# Substitutions at a nanobody interface with MJ1408

The starting design was a 126-residue nanobody for which no convincing placement emerged on its target, the uncharacterized protein MJ1408 of Methanocaldococcus jannaschii. All structures and binding changes described here were predicted by computation, not observed in experiments.

Target sequence: MSREANPFKKMPTILMPDELMAKALRRGEKVANEMRQKELPWLLKARFVEEHKVRTIASVVADNLQKVIDKTPPVRKLPKFYQEMVEVLVGIDDFKKSMGAFKWASELVRKLGNEYARKIRKARTPQQAGKLRKEFVGRVKSILEQIHPEMAFVAVAREKLKDLPTFKDLPTVVIAGYPNVGKSTLLKKLTGADVEINSYPFTTKGINVGYIGEIQMVDTPGLLDRPLYERNDIELQAILALNYLANLILFIIDASEFCGYTIEEQINLLKEIKDLFKAPIVVAINKIDLVDEERVKEIEEKLKEVGIEEILKISADKDIGLDELKERLKKIAIKEFLKDKDAENKELEC

Starting design: QVQLVESGGGLVQAGGSLRLSCAASGFTFSSYDMAWFRRAPGKEREFVAAISTSGGSTFYTDSVKGRFTISRDHAKNTVSLQMNSLRPEDTAVYYCAAEIGWLPDEYLHTSEYDYWGQGTRVTVSA

Numbering runs sequentially along each chain and follows no antibody scheme. Each design was built on, and compared with, the best so far, called the reference.

## 1. S31R, T53W and L103T

The predicted affinity of the S31R, T53W and L103T variant came out far ahead of the start, making it the reference. The binder now took a defined position. In CDR1, R31 formed a salt bridge with target E19 and a hydrogen bond to the backbone of target I14. In CDR2, W53 lay against target T13 and E159 and hydrogen-bonded to the former, while T103 in CDR3 rested on target K67. The longer arginine and broader tryptophan plausibly reached partners that serine and threonine could not, although no single substitution could be credited.

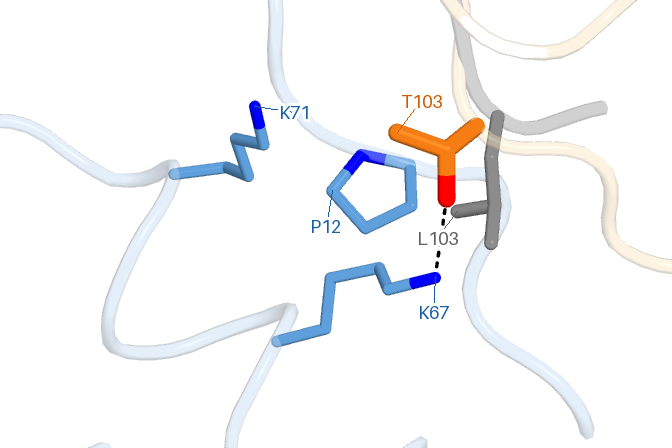
L103T near target P12, K67 and K71, with the old binder overlaid on the new pose (old side chain gray, new orange, target residues blue). These views use one predicted model apiece and draw its polar contacts as dashes; the text follows the consensus of the predictions, so the two can differ.

## 2. S57D and W102Y

With S57D and W102Y installed, the nanobody was predicted to be an inferior binder, and neither was kept. Binder position 57 had no persistent contact in either form. Binder W102 had only grazed target P12 and T13, whereas Y102 hydrogen-bonded to T13 through its backbone. Packing was also added at target P12 and K67. However, binder W53 stopped packing against target T13, and binder I100 lost its backbone hydrogen bond to target K23. These losses may have outweighed the gains.

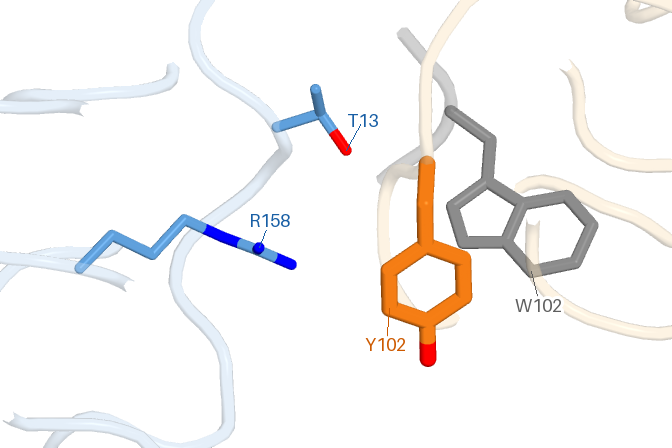
W102Y with target T13 and R158.

## 3. D33E

When D33E was put into the binder, computed affinity roughly held, and the reference stood. Binder D33 had lacked a steady partner, while the longer E33 hydrogen-bonded to target T13. Binder W53 meanwhile lost both its hydrogen bond and its packing there, suggesting that one interaction had simply replaced another.

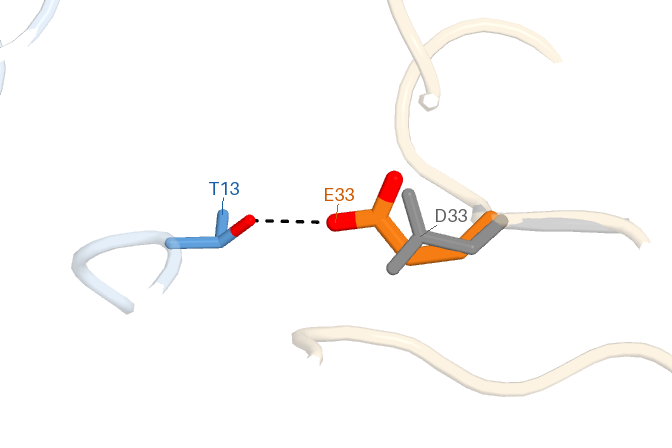
D33E with target T13.

## 4. H109T and T110P

When H109T and T110P were introduced, the modelled complex was far weaker, and the pair was discarded. Neither CDR3 position engaged the target before or after, but binder P104 lost its packing against target K10. Proline restricts the backbone and may have distorted the loop; the contacts alone hardly explained so large a fall.

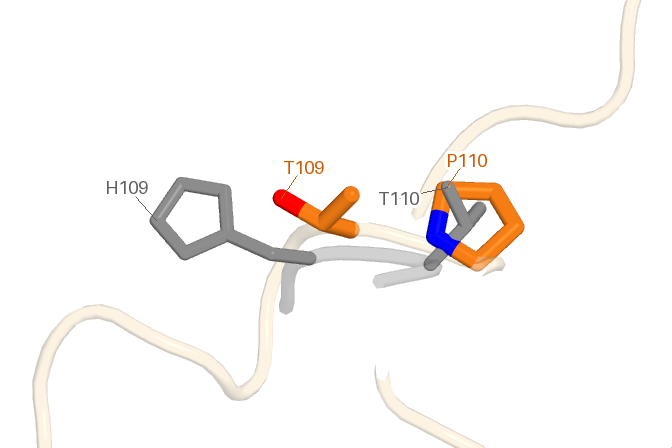
H109T and T110P, with no target residue near enough to draw.

## 5. S111D

S111D was tried, and predicted binding held about steady, leaving the reference in place. Serine and aspartate both merely brushed target R27, so the added charge yielded no salt bridge. Binder I100 gained packing against target K23, while binder P104 lost it against target K10.

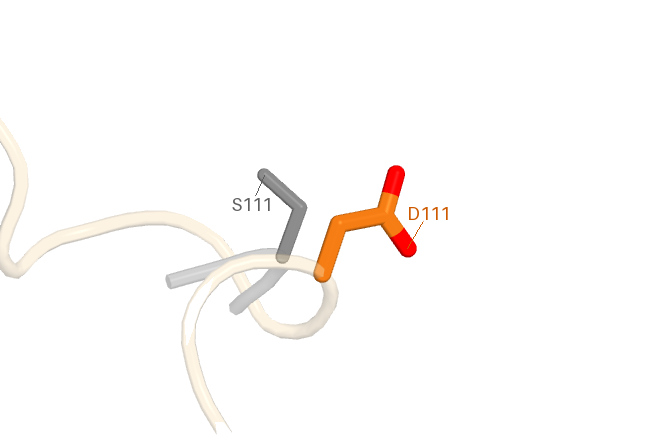
S111D, with no target residue within drawing range.

## 6. S54E and S57D

Set against the reference, the S54E and S57D variant came out ahead in predicted affinity and replaced it. Binder S54 had scarcely reached target K162, but E54 formed salt bridges with both target R158 and K162, despite the like charge of target E159 nearby. Binder position 57 again made no lasting contact. Charge pairing by the glutamate was thus the likelier cause, though it was not tested alone.

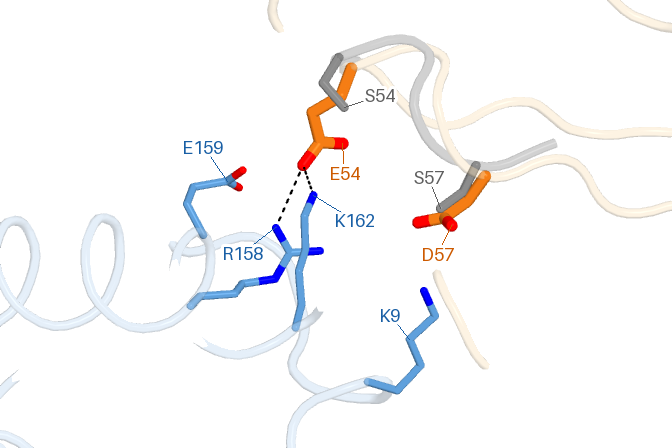
S54E and S57D with target K9, R158, E159 and K162.

## 7. D57S, E99S and D105A

With D57S, E99S and D105A installed, the design was computed to be a far inferior binder and was dropped. It could no longer be placed reliably on the target. In the reference, binder E99 had packed against target K23 and formed salt bridges with target R26 and R27. Binder D105 had only skimmed target K10 and K71, and binder D57 had no steady partner. Removing three carboxylates probably suited this basic surface poorly, with E99 the most suspect loss.

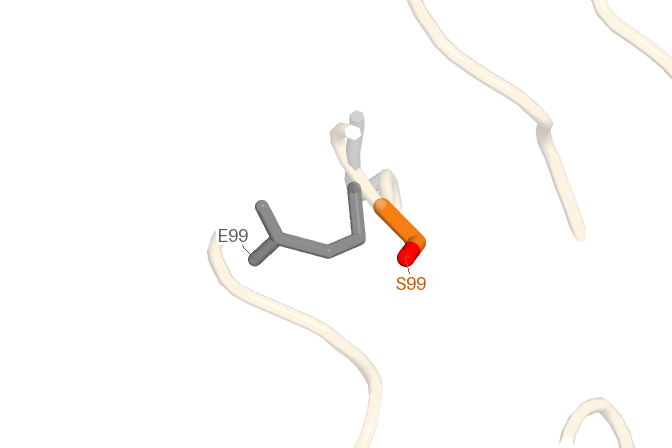
E99S, with the old binder overlaid on the new pose and no target residue near enough to draw.

## 8. E54Y and I100Q

When E54Y and I100Q were put into the binder, expected affinity fell sharply, and both were rejected. Binder Y54 leaned on target K162 but lacked the glutamate's salt bridges. Binder Q100 kept the isoleucine's packing against target L15 and its backbone bond to target K23, while exchanging packing for a hydrogen bond at target E19. Binder E112 also lost its backbone bond to target R27. Either the missing charge or a polar amide beside a leucine could have been costly.

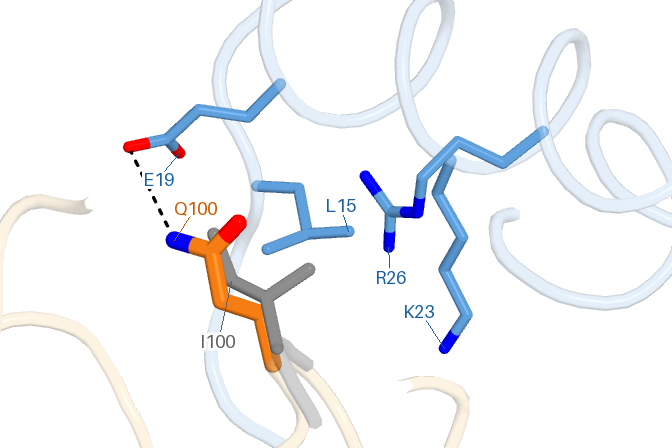
I100Q with target L15, E19, K23 and R26.

## 9. D33E, I100L and E112Y

When D33E, I100L and E112Y were introduced, the predicted complex was slightly weaker, so the reference remained. Binder L100 still lay against target L15 and E19 but lost the backbone hydrogen bond to target K23. Binder Y112 preserved the backbone bond to target R27, and binder E33 found no stable partner. Leucine's different branching may have fitted a little less well.

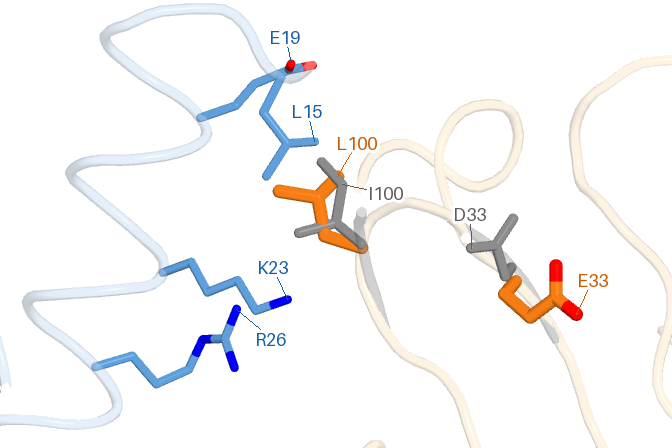
I100L and D33E with target L15, E19, K23 and R26.

## 10. D33E, H109P and E112Y

D33E, H109P and E112Y were tried; modelled binding dropped, and the design was set aside. Binder positions 33 and 109 remained without steady contacts, and Y112 retained the backbone bond to target R27. At target T13, binder W102 gained a backbone hydrogen bond while binder W53 lost its hydrogen bond. Binder I100 also lost its bond to target K23. A proline in this stretch may again have disturbed CDR3.

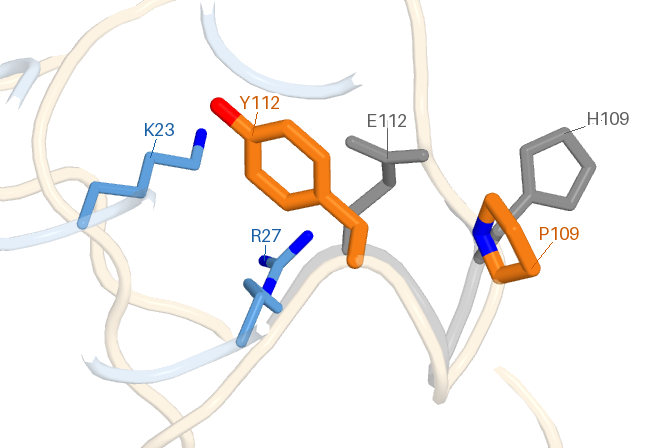
E112Y and H109P with target K23 and R27.

## 11. D33E and E112F

The computed affinity of the D33E and E112F variant came out slightly ahead, and it became the reference. Binder E33 had no regular contact, and F112 made the same backbone bond to target R27 as the glutamate had. Elsewhere, binder W102 gained a backbone hydrogen bond to target T13, and binder P104 and E106 settled against target K71 and K67, respectively. Although binder I100 lost its bond to target K23, CDR3 may have been seated marginally better.

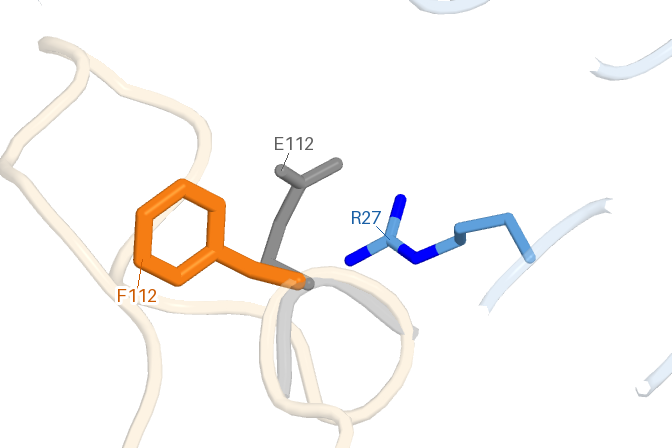
E112F with target R27.

## 12. G55S and I100F

With G55S and I100F installed, the nanobody was expected to be an inferior binder, and neither was retained. Binder position 55 had no settled contact either way. Binder I100 had packed against target L15, E19 and K23, but F100 kept only the first two, and binder W53 lost its hold on target T13. The ring may have been too bulky, although a cost from replacing the flexible glycine could not be excluded.

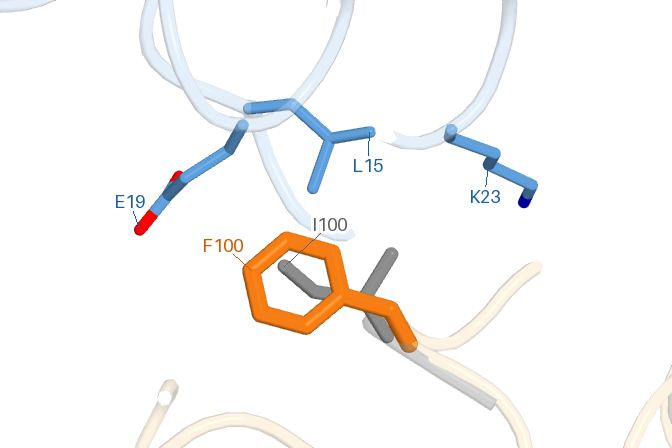
I100F with target L15, E19 and K23.

## 13. F27Y and F112Y

When F27Y and F112Y were put into the binder, predicted affinity stayed about level, and the reference was kept. Binder position 27 engaged nothing steadily, and position 112 still bonded to target R27 through its backbone. Binder P104 gained packing against target K10, while binder W53 and E54 lost interactions with target T13 and K162, respectively. The contacts did not explain why this cost so little. Since Y112 appeared tolerated, I100L and H109P became the likelier liabilities in designs 9 and 10.

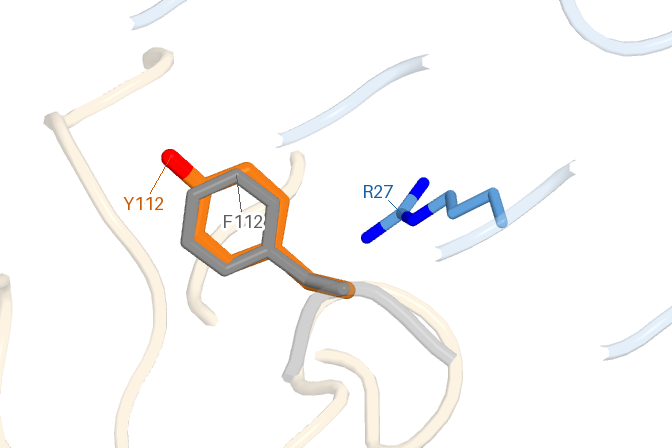
F112Y with target R27.

## 14. T61A

When T61A was introduced, the modelled complex was essentially no different in strength, and the substitution was not adopted. Neither residue at this framework position held a target contact. Binder T103 gained packing against target K67, while salt bridges from binder E54 to target K162 and binder D105 to target K71 disappeared without evident penalty.

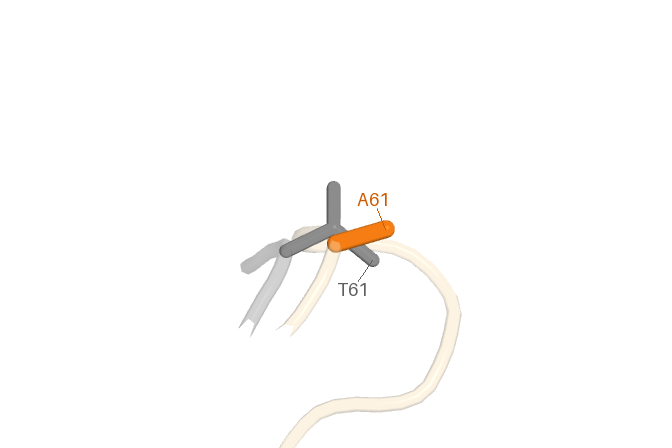
T61A, with no target residue close enough to show.

## The final design

Design 11 was the best overall, with a confidently modelled interface and predicted binding far better than the start. It carried S31R, D33E, T53W, S54E, S57D, L103T and E112F.

Final sequence: QVQLVESGGGLVQAGGSLRLSCAASGFTFSRYEMAWFRRAPGKEREFVAAISWEGGDTFYTDSVKGRFTISRDHAKNTVSLQMNSLRPEDTAVYYCAAEIGWTPDEYLHTSFYDYWGQGTRVTVSA

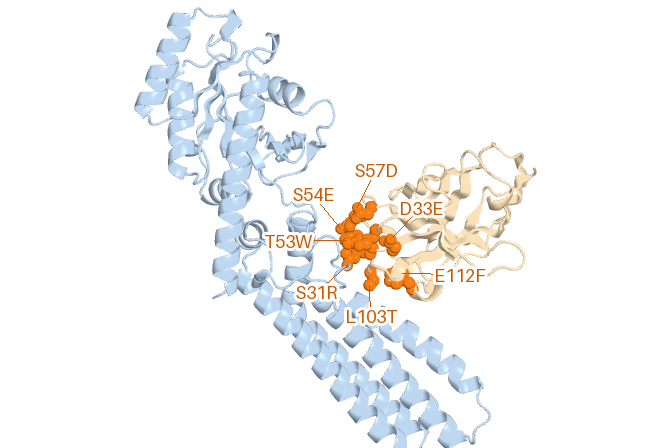
The whole final complex, with the target pale blue, the binder pale orange and side chains that differ from the start as orange spheres.

## What the target wants from a binder

The predictions favored acidic side chains facing a largely basic site. Binder E99 and D114 paired with target R26 and R27, binder E54 with target R158 and K162, and binder D105 and E106 with target K71 and K67, respectively. Binder R31 supplied the opposite charge for target E19.

They also favored aromatic residues at binder W53 and W102, along the target loop around T13, with binder Y115 resting on target R26. Isoleucine appeared best suited to binder position 100, against target L15, E19 and K23. Binder position 112 bonded through its backbone and accepted several side chains.

Designs fared worse in the predictions when they removed the charge at binder position 54 or 99, replaced I100 or W102, or put proline at 109 or 110. Each of those substitutions came with others, so the individual warnings remain inferences.